The target is the small ribosomal subunit protein uS8 from Alphaproteobacteria, possibly just one domain of it.

Target sequence: MVVTDTISDMLTTIRNGLLLSKEFVKTPSSKIKLNLLKILQEEGFIKSFKENEIKKGIKEIKIDLSYTNGKPAIKIISRISKPGRRVYSKLKDLPSYFKGYGVTIVTTSKGIMTDKKARLENLSGEILCQVF
Starting nanobody, numbered like the target straight along its chain: QVQLQESGGGLVQAGGSLRLSCAASGNSDIFDNVGWYRQAPGKEREFVAAINDDGQTRYADSVKGRFTISRDNAKNTVYLQMNSLKPEDTAVYYCASFVRYYWGQGTQVTVSS

Every structure and every binding outcome described here is computed by a structure prediction model; none is measured.

What happens when two of the binder's acidic residues lose their charge together? The changes are D32->Q in CDR1 and D54->Y in CDR2. In the starting design, D32 forms a salt bridge with the target's R85, and D54 forms one with the target's R15. The double variant is more likely to bind, by the model, so both changes carry forward in the incumbent. Q32 now hydrogen-bonds through its side chain to the backbone of the target's I80, while Y54 lies against R15. Perhaps an aromatic ring suits R15 at least as well as a negative charge does, but this round cannot say which change helps.

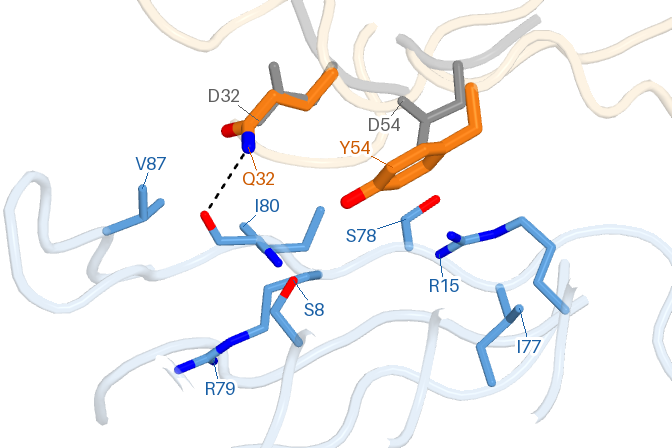
D32->Q and D54->Y, with the old side chains in gray, the new ones in orange and target residues, including R15 and I80, in blue. Only one of the repeated predictions is pictured each time, with dashes for its possible hydrogen bonds; the discussion ignores those that don't recur across predictions.

Can the binder's N33 and R58 be swapped for a smaller and a larger residue? The round pairs N33->S in CDR1 with R58->W in CDR2. N33 hydrogen-bonds to the target's Q130 and rests on F132. R58 lies along K75 and I76, and its side chain reaches the backbone of the target's Y101. The pair is far less likely to bind, by the model, and the incumbent stays. Neither new residue is placed with any confidence, so there are no new contacts to read. Tryptophan may simply be too bulky for the space at 58, though the serine shares the blame until someone separates them.

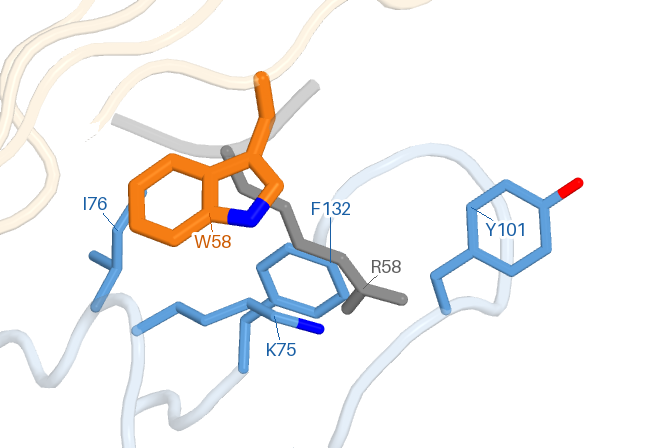
R58->W in CDR2, beside the target's K75, I76, Y101 and F132.

How much does the middle of CDR2 depend on its glutamine? Q56->W is tried alongside D29->M in CDR1. D29 has no steady contact with the target. Q56 is busy: it hydrogen-bonds to R15 and to the backbones of K75 and I77, and it also lies against R15 and I76. With both changes the design is far less likely to bind, by the model, and it is set aside. Again the new side chains have no reliable position. A plausible reading is that tryptophan, with less hydrogen-bonding capacity than an amide, cannot replace what Q56 does; D29->M is not cleared, however.

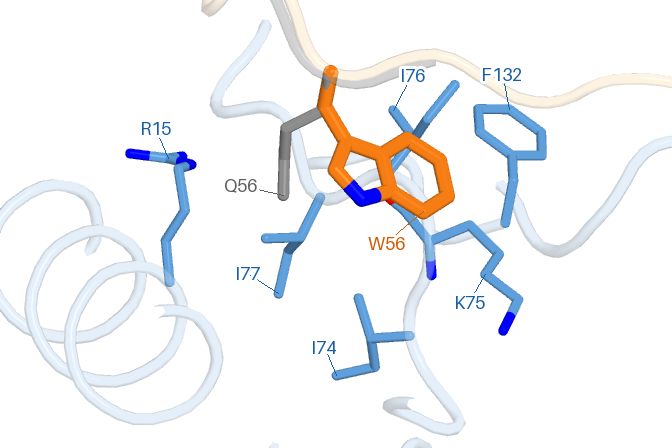
Q56->W laid onto the earlier design's pose, near the target's R15, K75, I76 and I77.

Does the binder's F98 have to be aromatic? F98->M in CDR3 comes with A50->V in CDR2. A50 just brushes the target's I76. The binder's F98 packs against the target's own F98 and Y101, and its backbone hydrogen-bonds to Q130. The result is about as likely to bind as before, by the model, so the incumbent is kept. V50 now makes fuller contact with I76, and M98 covers the target's F98 and F132 while holding the backbone bond to Q130. Methionine is also large and nonpolar, which may be why it can stand in here.

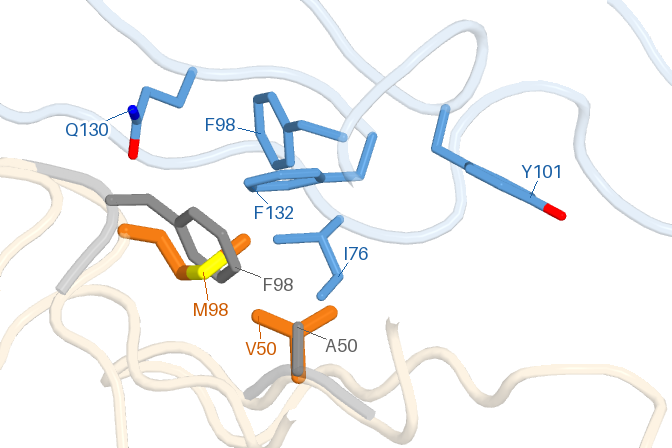
F98->M and A50->V, facing the target's I76, F98, Y101, Q130 and F132.

What if position 56 gains a charge and position 98 gains a hydroxyl? The changes are Q56->E and F98->Y, starting from the same Q56 and F98 contacts just described. This design is less likely to bind, by the model, and the incumbent stands. E56 forms a salt bridge with R15 and still reaches the backbone of I77, but its bond to the backbone of K75 is gone. Y98 keeps its predecessor's contacts and adds F132. On paper that is nearly a full set, so the contacts do not really explain the drop, nor do they show which change causes it.

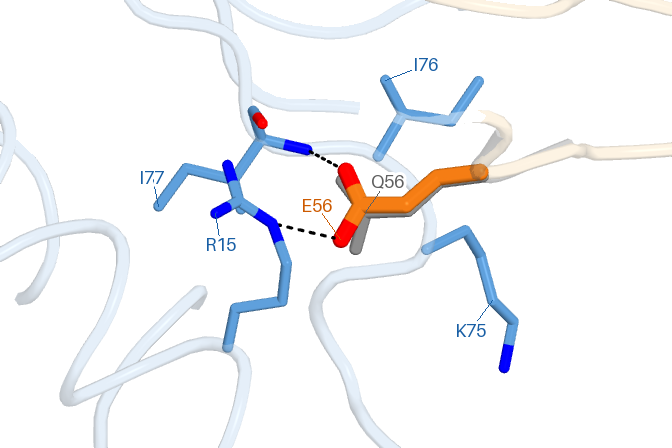
Q56->E in CDR2, near the target's R15, K75, I76 and I77.

Would an acid at 52 and a larger ring at 101 serve the binder? N52->D sits in CDR2 and Y101->W in CDR3. N52 rests on I76, hydrogen-bonds to S78 and reaches the backbone of I77; the binder's Y101 packs on L94. Together the changes make binding far less likely, by the model, and neither is carried forward. D52 keeps I76 and S78 but loses the backbone of I77, and W101 shifts from L94 to the target's F98. One inference is that a charged acid suits this spot less well than a neutral amide, although the tryptophan may matter just as much.

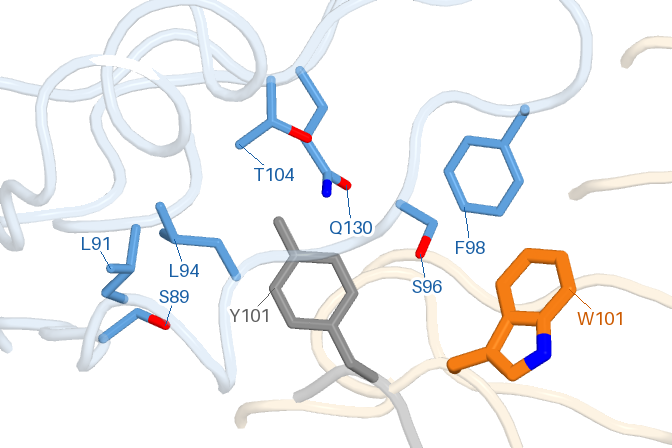
Y101->W in CDR3, among the target's L91, L94, S96 and F98.

Can R58 become greasy, and Y101 rigid? The changes are R58->L and Y101->P. In the incumbent, R58 still lies on K75 and I76 and hydrogen-bonds to the backbone of the target's Y101, while the binder's Y101 touches L94. The new design is more likely to bind, by the model, and becomes the incumbent with both changes. L58 covers K75, I76 and the target's F98; P101 rests on D93 instead of L94. An uncharged side chain may sit more easily beside the positive K75, but the credit has to be shared between the two.

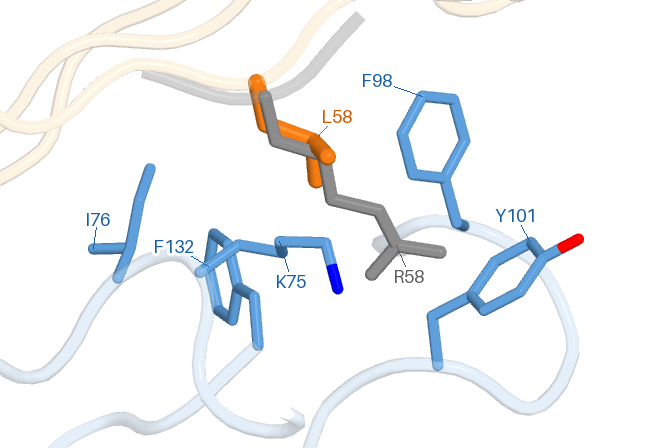
R58->L in CDR2, against the target's K75, I76, F98, Y101 and F132.

Does CDR3 have room for two tyrosines? S97->Y is combined with P101->Y, which restores the original residue at 101. S97 only grazes the target's P95, and P101 rests on D93. This version is less likely to bind, by the model, and the incumbent remains. Y101 touches both D93 and L94, yet Y97 finds no steady partner. Elsewhere, D29 picks up a salt bridge with R85. A large side chain at 97 that gains no contact may be a burden, but the loss of the proline is an equally open explanation.

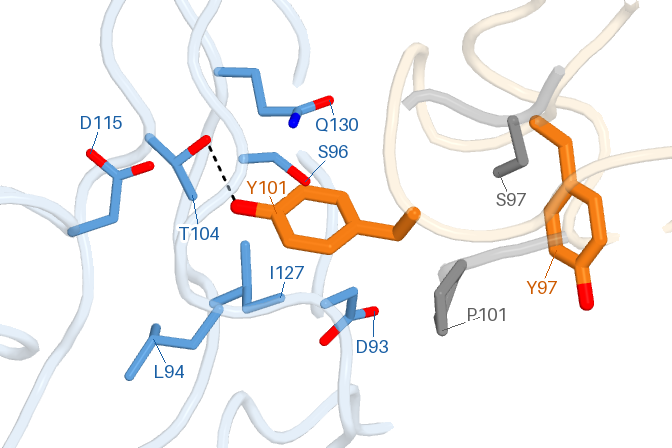
P101->Y and S97->Y in CDR3, near the target's D93, L94 and S96.

What do two more nonpolar side chains bring? T57->V is in CDR2 and A96->M in CDR3. T57 lightly touches K75 and I76, and A96 does the same to P95. The outcome is about as likely to bind, by the model, and the incumbent does not change. V57 behaves just like T57. M96 now packs on the target's Y97, but the binder's F98 gives up its own contact with that same residue. Such a trade would fit a flat result.

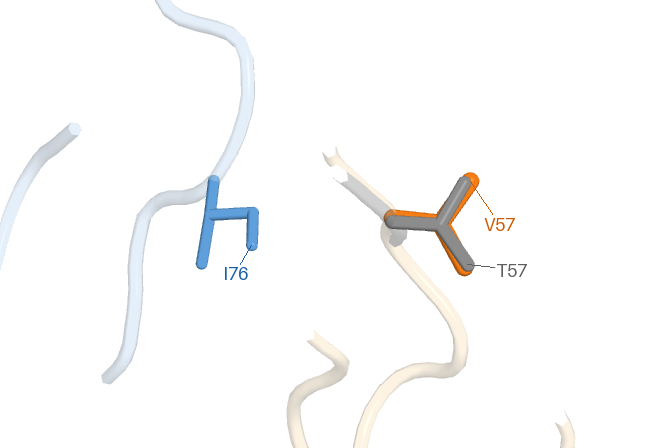
T57->V in CDR2, beside the target's I76.

Is the tyrosine at 54 really worth having? Y54->D, on its own, puts back the original aspartate. Y54 lies against R15. The variant is less likely to bind, by the model, so the tyrosine stays. D54 regains its salt bridge with R15, while N52 loses its bond to the backbone of I77. With only one change in play, the comparison is clean: here the ring is favored over the charge, perhaps because it offers R15 a broader surface.

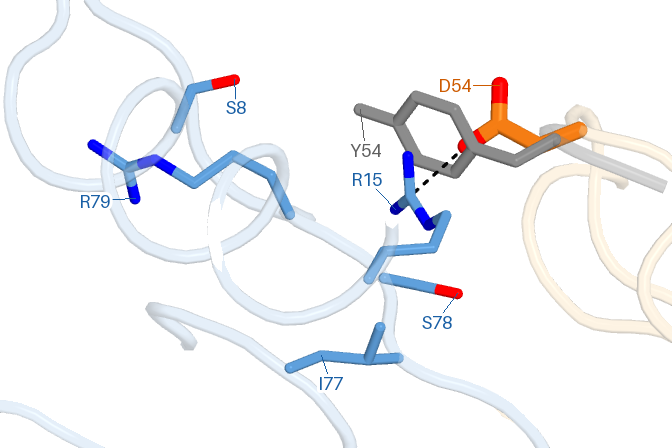
Y54->D in CDR2, near the target's R15, I77 and S78.

Must residue 58 be as greasy as leucine? L58->T is joined by Y59->L, both in CDR2. L58 covers K75, I76 and the target's F98, whereas Y59 has no steady contact. The pair is about as likely to bind, by the model, and the incumbent holds. T58 keeps K75 and I76 but lets go of F98, and L59 remains idle. A modest, uncharged side chain may be enough at 58.

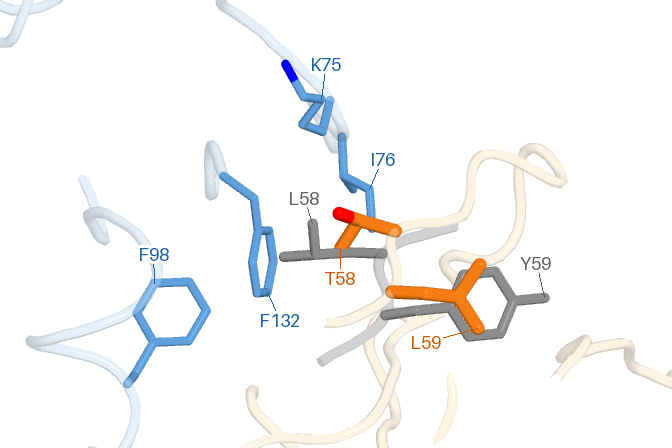
L58->T and Y59->L, near the target's K75, I76, F98 and F132.

Can the tip of CDR3 fill more space? V99->W is the only change. V99 packs on the target's I80. The larger residue makes the design less likely to bind, by the model, and it is not kept. W99 covers both I80 and V87, but Q32 loses its contact with I80 and N33 its bond to Q130. The likely reason is size: the tryptophan gains surface for itself while its neighbors lose theirs.

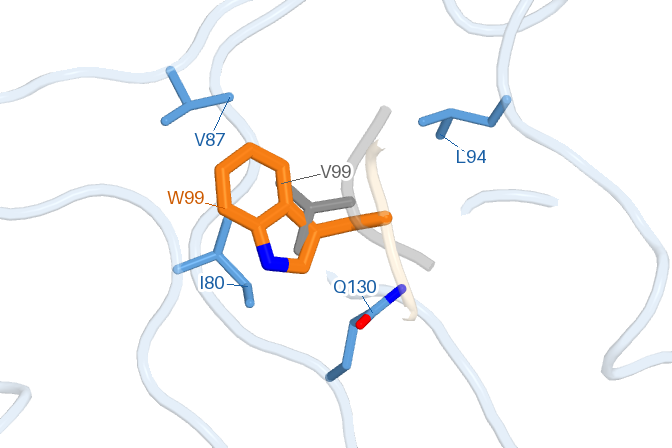
V99->W in CDR3, facing the target's I80, V87, L94 and Q130.

What does the acid at 29 contribute? D29->Q is tested alone in CDR1, where D29 barely reaches R85 and V87. The change leaves the design about as likely to bind, by the model, and the incumbent keeps D29. Q29 packs on R85 and hydrogen-bonds to its backbone. These extra contacts earn nothing visible, and the contact list does not say why.

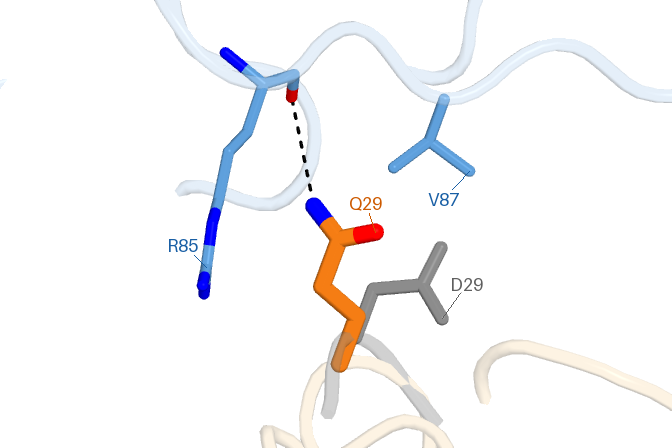
D29->Q in CDR1, beside the target's R85 and V87.

Could position 52 do without its polar group? N52->V is paired with R100->W in CDR3. N52 rests on I76 and hydrogen-bonds to S78 and to the backbone of I77; R100 lightly touches V87, Y88 and L94. The double variant is far less likely to bind, by the model, and the incumbent is untouched. The model cannot settle either new residue. Valine's side chain cannot form hydrogen bonds, which may be costly at 52, but R100->W clouds the verdict.

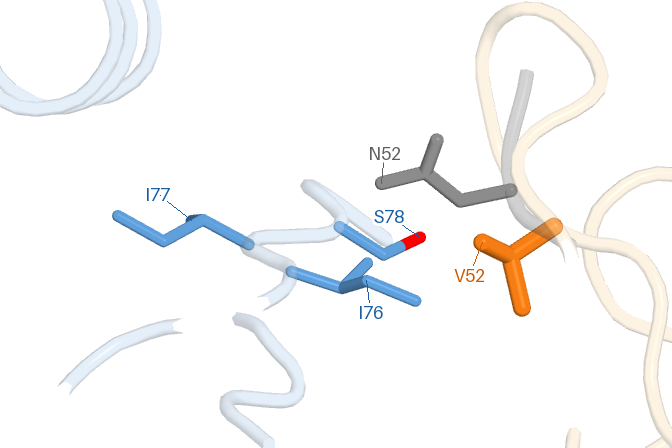
N52->V in CDR2, near the target's I76, I77 and S78.

What if S97 shrinks to nothing? S97->G is tried with D29->Q, the CDR1 change just seen alone. S97 grazes P95, and D29 barely touches R85 and V87. The design is less likely to bind, by the model, and is dropped. Q29 packs on R85, G97 has no steady contact, and N33 loses its bond to Q130. Since D29->Q by itself is neutral, suspicion falls on the glycine, whose flexibility may loosen the loop.

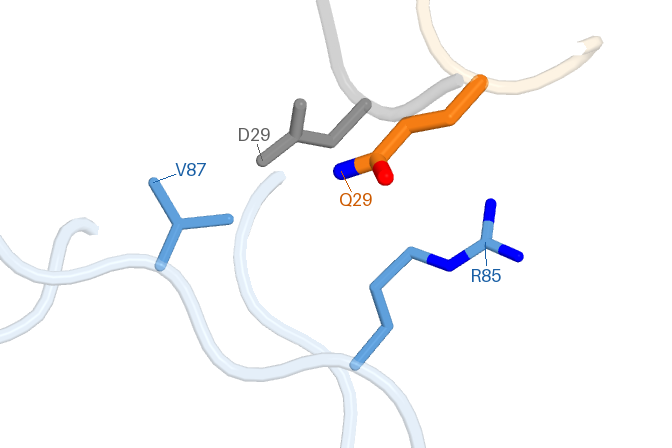
D29->Q in CDR1, beside the target's R85 and V87.

Does N33 need its hydrogen bonds? N33->V stands alone in CDR1, replacing a residue that bonds to S78 and Q130. The variant is more likely to bind, by the model, and V33 enters the incumbent. Both bonds disappear, and V33 packs on F132 instead. The backbones of S97 and R100 also gain hydrogen bonds to the target's Y97. A nonpolar side chain probably suits the greasy F132 better than an amide does.

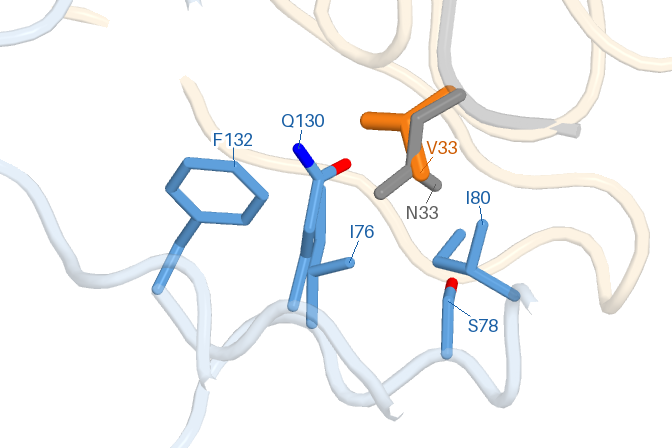
N33->V in CDR1, near the target's S78, Q130 and F132.

And what if the binder's F98 turns small and polar? F98->N is the single change. F98 packs on the target's Y97, F98 and F132, with its backbone bonded to Q130. The asparagine makes binding far less likely, by the model, and F98 stays. N98 only skims I80, L94, F98 and Q130, and the backbone bond is lost. A small polar group is probably a poor match for so aromatic a patch.

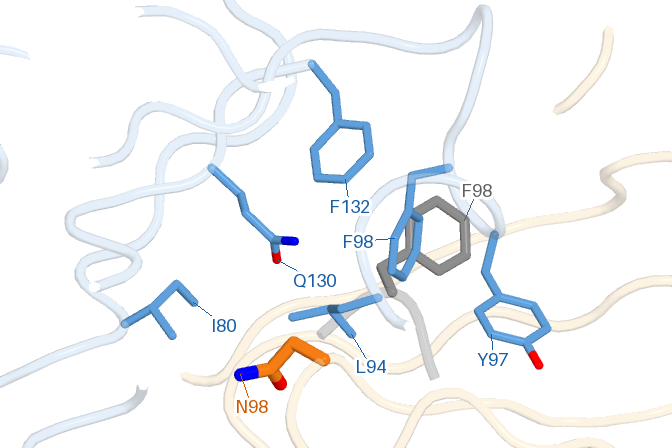
F98->N in CDR3, among the target's Y97, F98, Q130 and F132.

The overall best is therefore the incumbent from the N33->V round, carrying D32->Q, N33->V, D54->Y, R58->L and Y101->P. By the model it is far more likely to bind than the starting design, and its predicted interface is moderately confident.

Final nanobody: QVQLQESGGGLVQAGGSLRLSCAASGNSDIFQVVGWYRQAPGKEREFVAAINDYGQTLYADSVKGRFTISRDNAKNTVYLQMNSLKPEDTAVYYCASFVRPYWGQGTQVTVSS

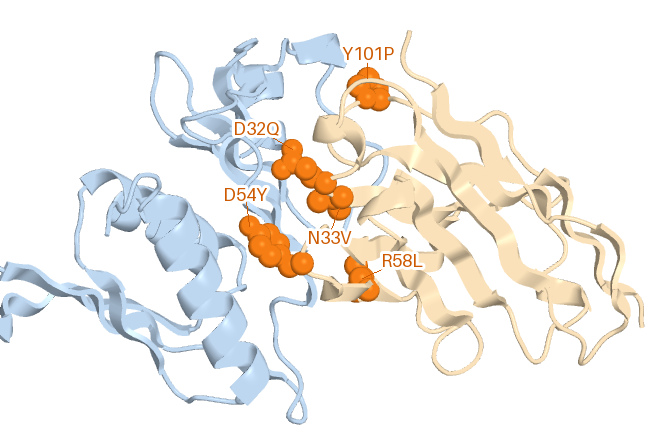
The whole final complex, with the target in pale blue, the binder in pale orange and the side chains that differ from the start as orange spheres.

So what does this target want from a binder? The predictions favor a large nonpolar residue at 98, set against the target's Y97, F98 and F132: phenylalanine serves, methionine holds level in a paired round, and asparagine alone fails badly. They favor a small nonpolar residue at 33, facing F132, and valine rather than tryptophan at 99, against I80. At 54 they favor tyrosine over aspartate on R15.

In CDR2, N52 and Q56 look worth keeping for their hydrogen bonds along I77 and S78 and to R15. Every replacement tried there does worse, though always with a partner change. At 58, beside K75 and I76, leucine and threonine both seem acceptable, while tryptophan appears only in a failing pair. Serine at 97 and proline at 101 also look sensible, with similar doubt.

What to avoid, then? Chiefly, extra bulk: every tryptophan tried here lowers the predicted chance of binding, although only the one at 99 is tested alone. And a new contact, even a salt bridge, is no guarantee of a better prediction.